# Editing an antibody against a putative D-alanine ligase subunit

The surface this binder covers is a patch of helices and loops, where hydrophobic side chains lie among polar and charged ones. It belongs to subunit 2 of a putative D-alanine-poly(phosphoribitol) ligase, a modular protein from Nitrospirota, and the sequence may represent just one domain.

Target: MRTAQETALAKHITEWVKRGRSTNGVDVPDFSEDTDLIAAGILDSRGFIEMMLEVEQQTGNRIDLNDIDPSEFTTIKGLCRCAMSQASPC

Starting antibody Fv: VH: DVQLVESGGGLVQPGGSRKLSCSASGFTDRYSEMHWVRQAPEKGLEWVAYIFTIPPLIYYADTVKGRFTISRDDPKNTLFLQMTSLRSEDTAMYYCVRILLSYDYKYYVFWGQGTTLTVSS VL: DIVMTQATSSVPVTPGESVSISCRSSKSVINFNGLSDLYWFLQRPGQSPQLLIYRASNLQSGVPDRFSGSGSGTAFTLTISRLEAEDVGVYYCMQNHHTRLTFGAGTKLELK

Every structure and outcome here comes from computer prediction, and none is confirmed by experiment. Numbering runs sequentially along each chain. Binder residues are marked heavy-chain or light-chain, and all others are the target's. Each variant is compared with the parent sequence, the best design so far.

## Heavy-chain P56R and light-chain D37F

Is this variant a stronger binder than the starting sequence? Yes, it is predicted to be stronger, and it becomes the parent sequence. The start has no reliable placement on the target, so there are no old contacts to compare. Light-chain Phe37 now grazes Arg46, while heavy-chain Arg56 finds no consistent partner. These sparse contacts do not explain the gain.

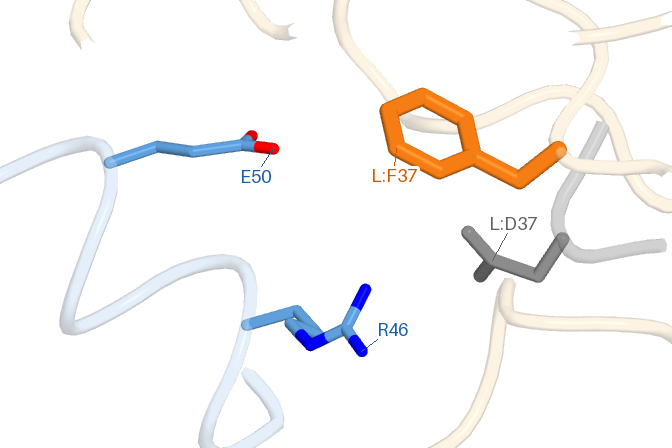
Light-chain D37F beside Arg46 and Glu50, with the old side chain gray, the new one orange and target residues blue. Here and below, any dashes link polar atoms that lie close in one sampled model; some don't hold up in repeat predictions, and the text doesn't count them.

## Heavy-chain E33L and L101D

With these edits, is binding tightened or loosened? Greatly loosened, by the look of the prediction. In the parent sequence, heavy-chain Glu33 forms a salt bridge with Arg46, and heavy-chain Leu101 rests against Ile49. The variant cannot be placed with confidence. Removing a charge partner and putting a carboxylate beside a hydrophobic residue could each be costly, and both edits are dropped.

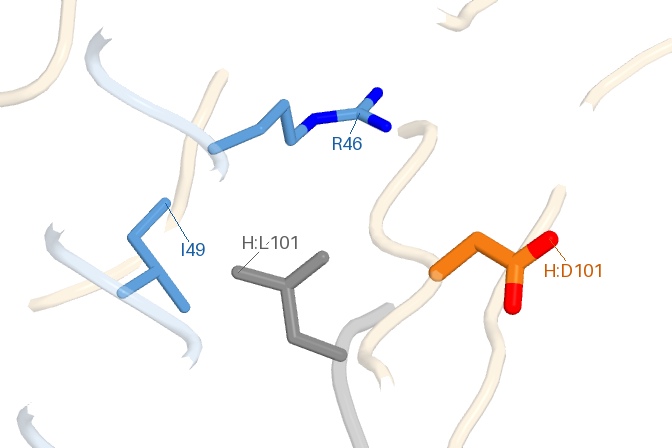
Heavy-chain L101D near Arg46 and Ile49, with the variant laid onto the earlier pose.

## Heavy-chain F52L

Would F52L hurt how this binder sticks to the target? No, it is predicted to have no real effect. Leucine leans on Ile49 as phenylalanine does, suggesting that an aromatic ring is optional here. Light-chain contacts with Glu50 and Arg21 disappear at no evident cost. The parent sequence stays.

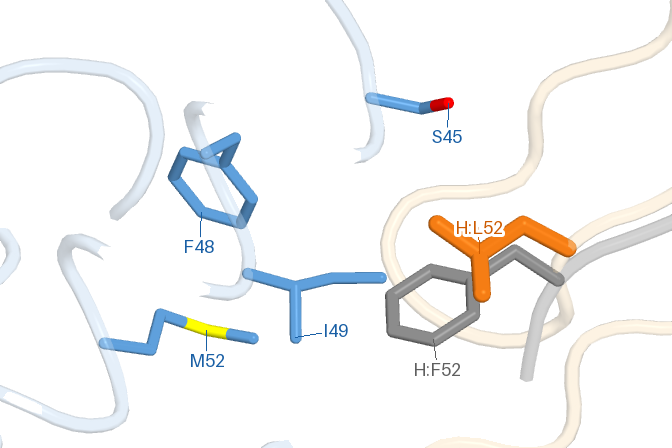
Heavy-chain F52L among Ser45, Phe48, Ile49 and Met52.

## Heavy-chain Y50Q

If Y50Q were made, would binding suffer? No, it is expected to hold steady. Heavy-chain Tyr50 hydrogen-bonds to Ser45, whereas the shorter glutamine makes no lasting contact. That bond seems to contribute little, but with no gain the edit is left behind.

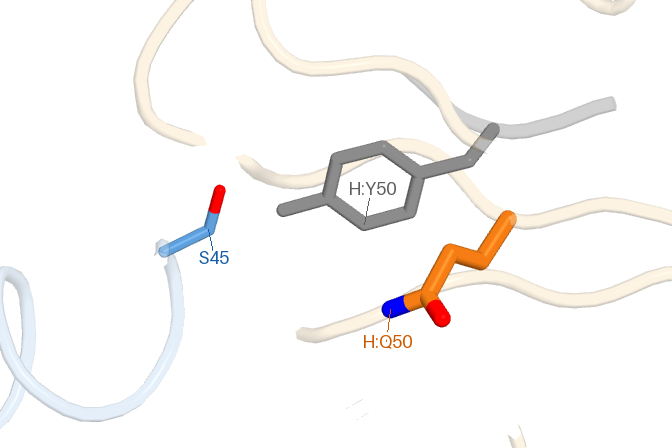
Heavy-chain Y50Q near Ser45.

## Heavy-chain Y105F

Does Y105F hurt or help binding? Neither, as modelled. Both rings lie against Glu50, so the hydroxyl appears unnecessary at this stage. The binder shifts, gaining a hydrogen bond from heavy-chain Glu33 to Ser45 while heavy-chain Arg30 and Tyr31 let go of Ile63 and Glu56, respectively. The edit is not kept.

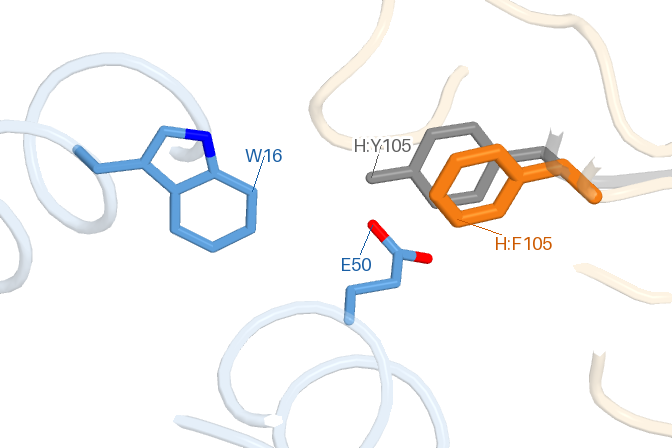
Heavy-chain Y105F beside Trp16 and Glu50.

## Light-chain F32K

Is the F32K variant a weaker or stronger partner for the target? Apparently neither, in the prediction. Light-chain Phe32 spreads across Trp16, Gly20, Arg21, Leu43, Gly47 and Glu50. Lysine retains Trp16 and Glu50 and forms a salt bridge with the latter, which may offset the lost packing. The parent sequence is unchanged.

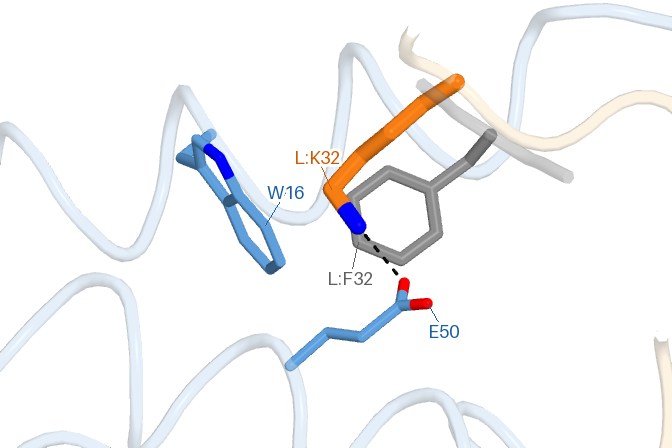
Light-chain F32K near Trp16 and Glu50, with the old binder laid onto the new pose.

## Heavy-chain S102D

Does S102D make a stronger binder than the parent sequence? Yes, the computed binding is stronger, and the edit is kept. Serine and aspartate both only brush Leu53, so direct contact offers no explanation. Elsewhere, heavy-chain Tyr103 gains packing and a hydrogen bond with Glu56, and heavy-chain Pro55 reaches Pro70. The aspartate may act indirectly, through the shape of its loop.

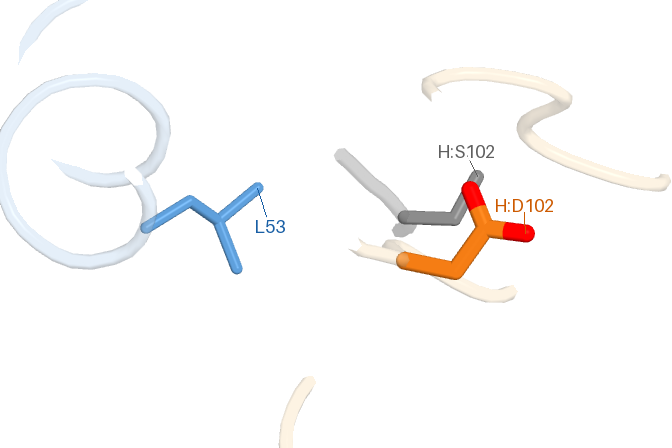
Heavy-chain S102D near Leu53.

## Heavy-chain T53K and P55L, light-chain F32V

Do these edits tighten or loosen binding? They are predicted to tighten it, and all three carry forward. Heavy-chain Leu55 nestles against Ile38, Ser45 and Phe48, a largely hydrophobic site, where proline met Phe48 and Pro70. Heavy-chain Arg56 now covers Pro70 and forms a salt bridge with Asp69.

Heavy-chain Lys53 skims Asn66, where threonine had no partner. Light-chain Val32 keeps Leu43 and trades Trp16 and Gly20 for Arg21. No single edit can claim the gain.

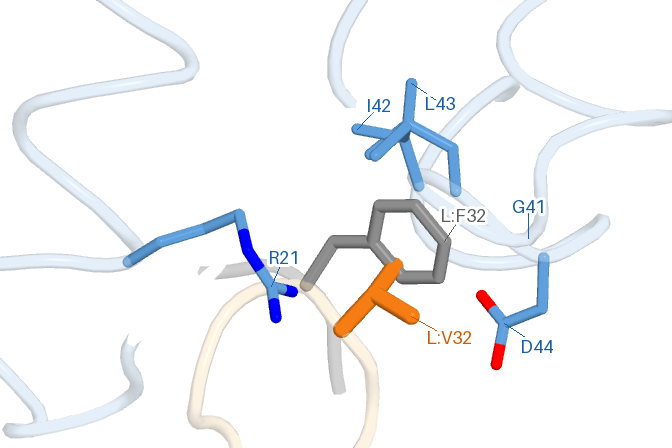
Light-chain F32V near Arg21, Leu43 and Asp44, with the old binder laid onto the new pose.

## Heavy-chain E33P and R56L, light-chain V32I

Would this combination hurt the binder's hold? Yes, it is predicted to hurt, so it is set aside. Heavy-chain Pro33 still meets Ile49 but lacks glutamate's bonds to Ser45 and Arg46. Heavy-chain Leu56 retains Pro70 but cannot pair with Asp69. Light-chain Ile32 gives up Leu43 and gains a backbone hydrogen bond to Asn24. The lost salt bridges are plausible causes, though neither is tested alone.

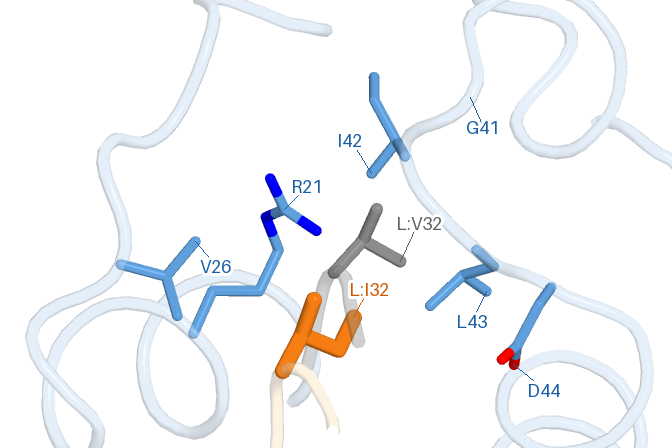
Light-chain V32I near Arg21, Leu43 and Asp44.

## Heavy-chain R56K and L101K

If both lysines were introduced, would binding suffer? Yes, modelled binding suffers, and the parent sequence stands. Heavy-chain Lys56 preserves the charge and the Pro70 contact, yet misses Asp69, perhaps because it lacks arginine's reach. Heavy-chain Lys101 stays against Ile49 and Leu53 but loses Glu50, and its charge may sit poorly beside those hydrophobic residues.

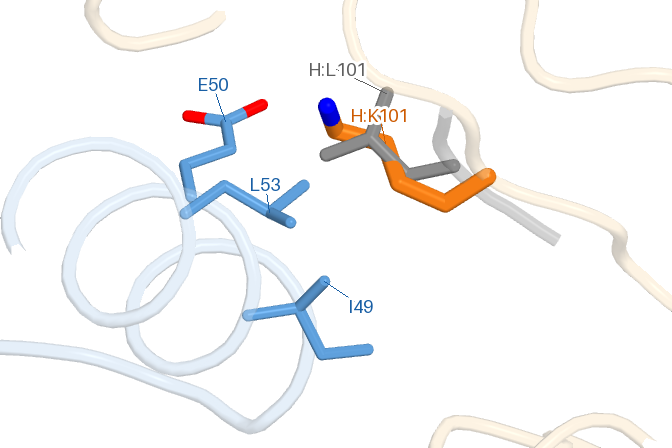
Heavy-chain L101K among Ile49, Glu50 and Leu53.

## Light-chain N33K

Does N33K help or hurt? Neither, according to the prediction. A backbone hydrogen bond to Asn24 gives way to a salt bridge with Glu54. Light-chain Thr99 gains hydrogen bonds to Asp44 and Ser45, while heavy-chain Leu101 leaves Glu50. New bonds evidently need not add up to an improvement, and the edit is not adopted.

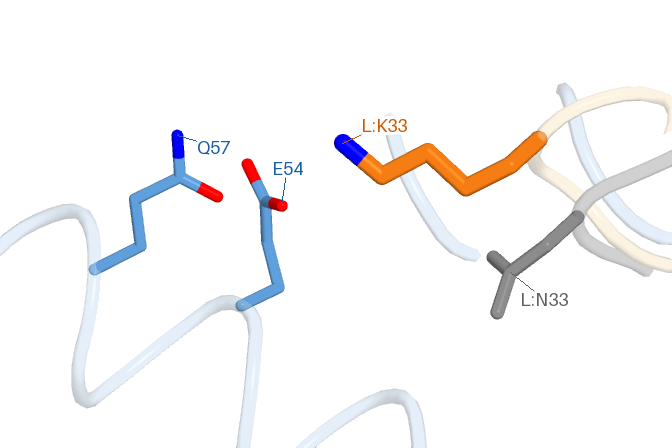
Light-chain N33K near Glu54 and Gln57, with the old binder laid onto the new pose.

## Heavy-chain Y103A

Is the Y103A variant a weaker or stronger partner? Neither, it appears from the model. Heavy-chain Tyr103 lies across Leu53, Glu56 and Gln57, hydrogen-bonding to the last two, while alanine makes only glancing contact with Leu53 and Gln57. A well-connected side chain can thus be dispensable, which also makes it a doubtful explanation for the S102D gain. The parent sequence remains.

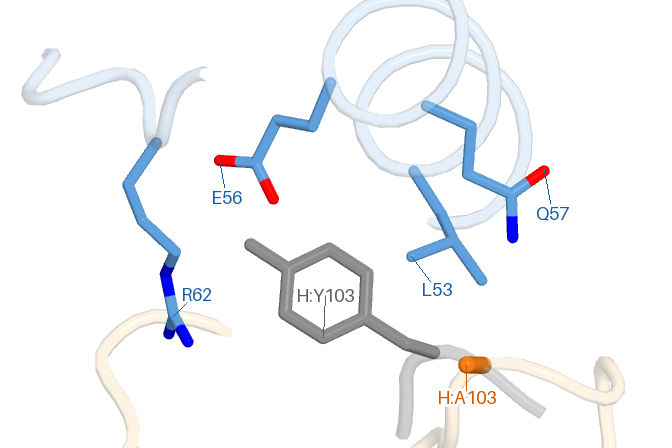
Heavy-chain Y103A near Leu53, Glu56, Gln57 and Arg62.

## Heavy-chain Y103F and light-chain R55G

Does this variant bind more strongly than the parent sequence? No, it is predicted to be about equivalent. Heavy-chain Phe103 stays against Glu56 and Gln57 without the hydrogen bonds, consistent with the tolerance for alanine. Light-chain position 55 has no stable target contact as arginine or glycine. Neither edit is retained.

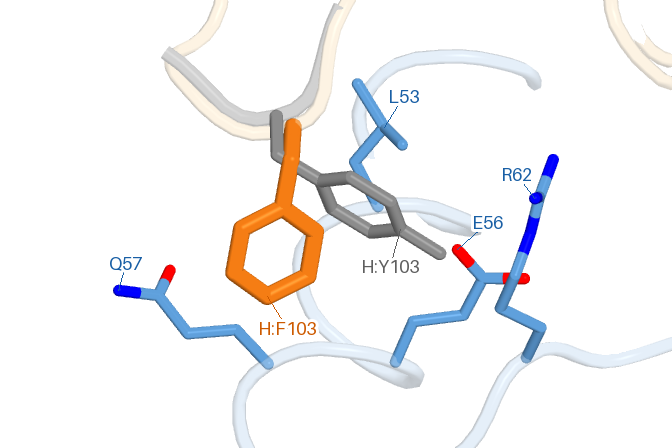
Heavy-chain Y103F near Leu53, Glu56, Gln57 and Arg62.

## Light-chain F37A and N96D

With this pair, is binding tightened or loosened? Tightened, by the look of the model, and both edits join the parent sequence. Light-chain Phe37 rests on Arg46, and alanine gives up that contact. Light-chain Asp96 turns asparagine's faint touch on Arg46 into a salt bridge, and light-chain Tyr39 adds a hydrogen bond to the same arginine. Removing the ring may make room for these polar partners, though the edits are not separated.

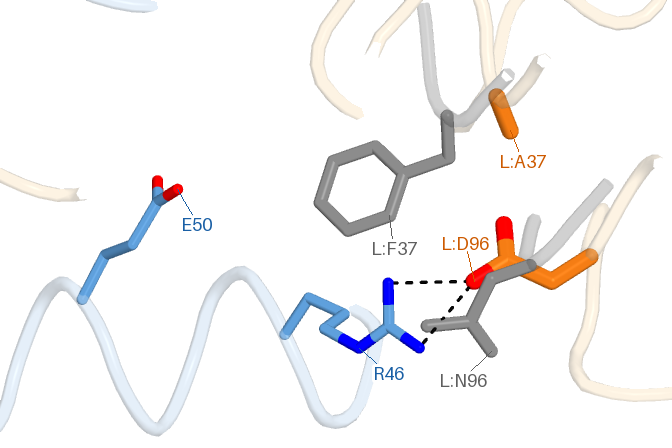
Light-chain N96D and F37A near Arg46 and Glu50.

## Heavy-chain Y107E

Would Y107E hurt binding? No, it is actually predicted to help, and it is kept. Heavy-chain Tyr107 touches and hydrogen-bonds to Arg46, whereas glutamate forms a salt bridge with it. Heavy-chain Leu101 also settles against Arg46, and heavy-chain Tyr105 against Trp16. Since this edit comes alone, it is the clearest sign that Arg46 favors acidic partners.

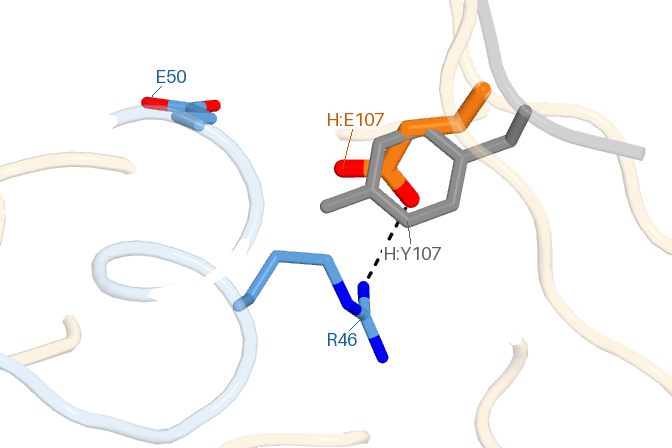
Heavy-chain Y107E beside Arg46 and Glu50.

## Heavy-chain Y31R and L101F, light-chain V32I

If these edits were made, would binding suffer? Yes, it is expected to, and they are discarded. Heavy-chain Arg31 forms a salt bridge with Glu56, but loses tyrosine's contacts with Ile49 and the Ile63 backbone and brings a positive charge close to Arg62. Heavy-chain Phe101 loses Glu50, and light-chain Ile32 moves from Leu43 and Asp44 toward Trp16 and Glu50.

The salt bridges from heavy-chain Glu33 to Arg46 and heavy-chain Arg56 to Asp69 also vanish. A new one from heavy-chain Asp102 to Arg62 seemingly fails to compensate.

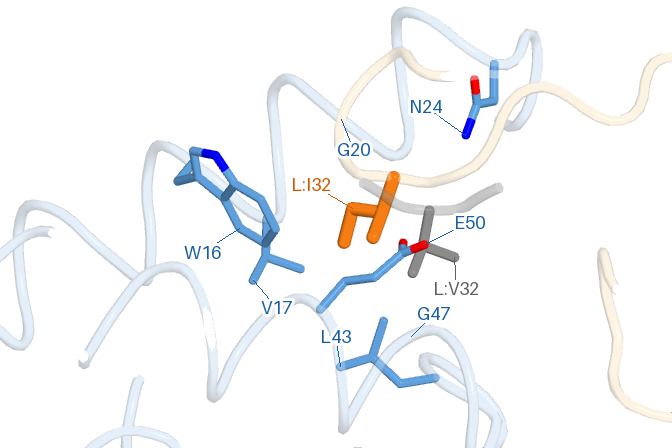
Light-chain V32I near Trp16, Val17, Gly20 and Glu50, with the old binder laid onto the new pose.

## Heavy-chain E33W and L55R

Do these edits hurt or help? They hurt badly in the prediction, and neither is kept. Heavy-chain Trp33 still contacts Ser45, Arg46 and Ile49 but cannot form glutamate's salt bridge. Heavy-chain Arg55 abandons Ile38, Ser45 and Phe48 for bonds to Asp36 and Thr74, and heavy-chain Arg56 loses Asp69 and Pro70. The new contacts appear to be poor substitutes for the old ones.

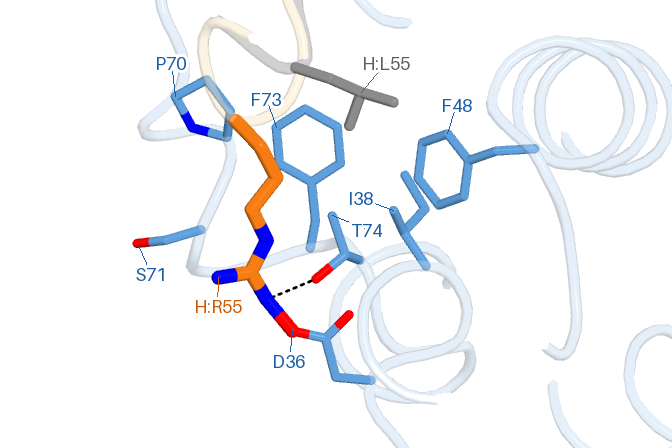
Heavy-chain L55R near Asp36, Ile38, Phe48 and Thr74.

## What the target favors

The best design is the Y107E variant, with a confidently modelled interface and far better predicted binding than the start. Relative to the start, it carries heavy-chain T53K, P55L, P56R, S102D and Y107E, and light-chain F32V, D37A and N96D.

Final sequence: VH: DVQLVESGGGLVQPGGSRKLSCSASGFTDRYSEMHWVRQAPEKGLEWVAYIFKILRLIYYADTVKGRFTISRDDPKNTLFLQMTSLRSEDTAMYYCVRILLDYDYKEYVFWGQGTTLTVSS VL: DIVMTQATSSVPVTPGESVSISCRSSKSVINVNGLSALYWFLQRPGQSPQLLIYRASNLQSGVPDRFSGSGSGTAFTLTISRLEAEDVGVYYCMQDHHTRLTFGAGTKLELK

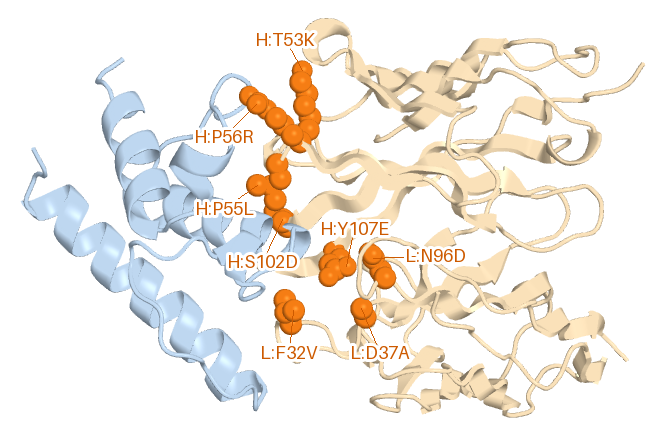
The final complex, with the target pale blue, the binder pale orange and side chains that differ from the start as orange spheres.

Above all, the predictions favor acidic side chains around Arg46: heavy-chain Glu33 and Glu107 and light-chain Asp96, supported by a hydrogen bond from light-chain Tyr39. They also favor hydrophobic cover for Ile49 and Phe48, supplied by heavy-chain Tyr31, Phe52, Leu55 and Leu101. Arginine at heavy-chain 56 suits Asp69 and Pro70, while aspartate at heavy-chain 102 helps for reasons that remain unclear.

Heavy-chain positions 50 and 103 appear forgiving, and heavy-chain 52 accepts leucine. The predictions discourage removing the acid at heavy-chain 33, replacing heavy-chain Arg56, placing charges at heavy-chain 31, 55 or 101, or using isoleucine at light-chain 32. Each of these warnings comes from combined edits, so the share of blame is uncertain. Overall, the modelled interface rewards charge pairing at Arg46 that leaves the neighboring hydrophobic contacts intact.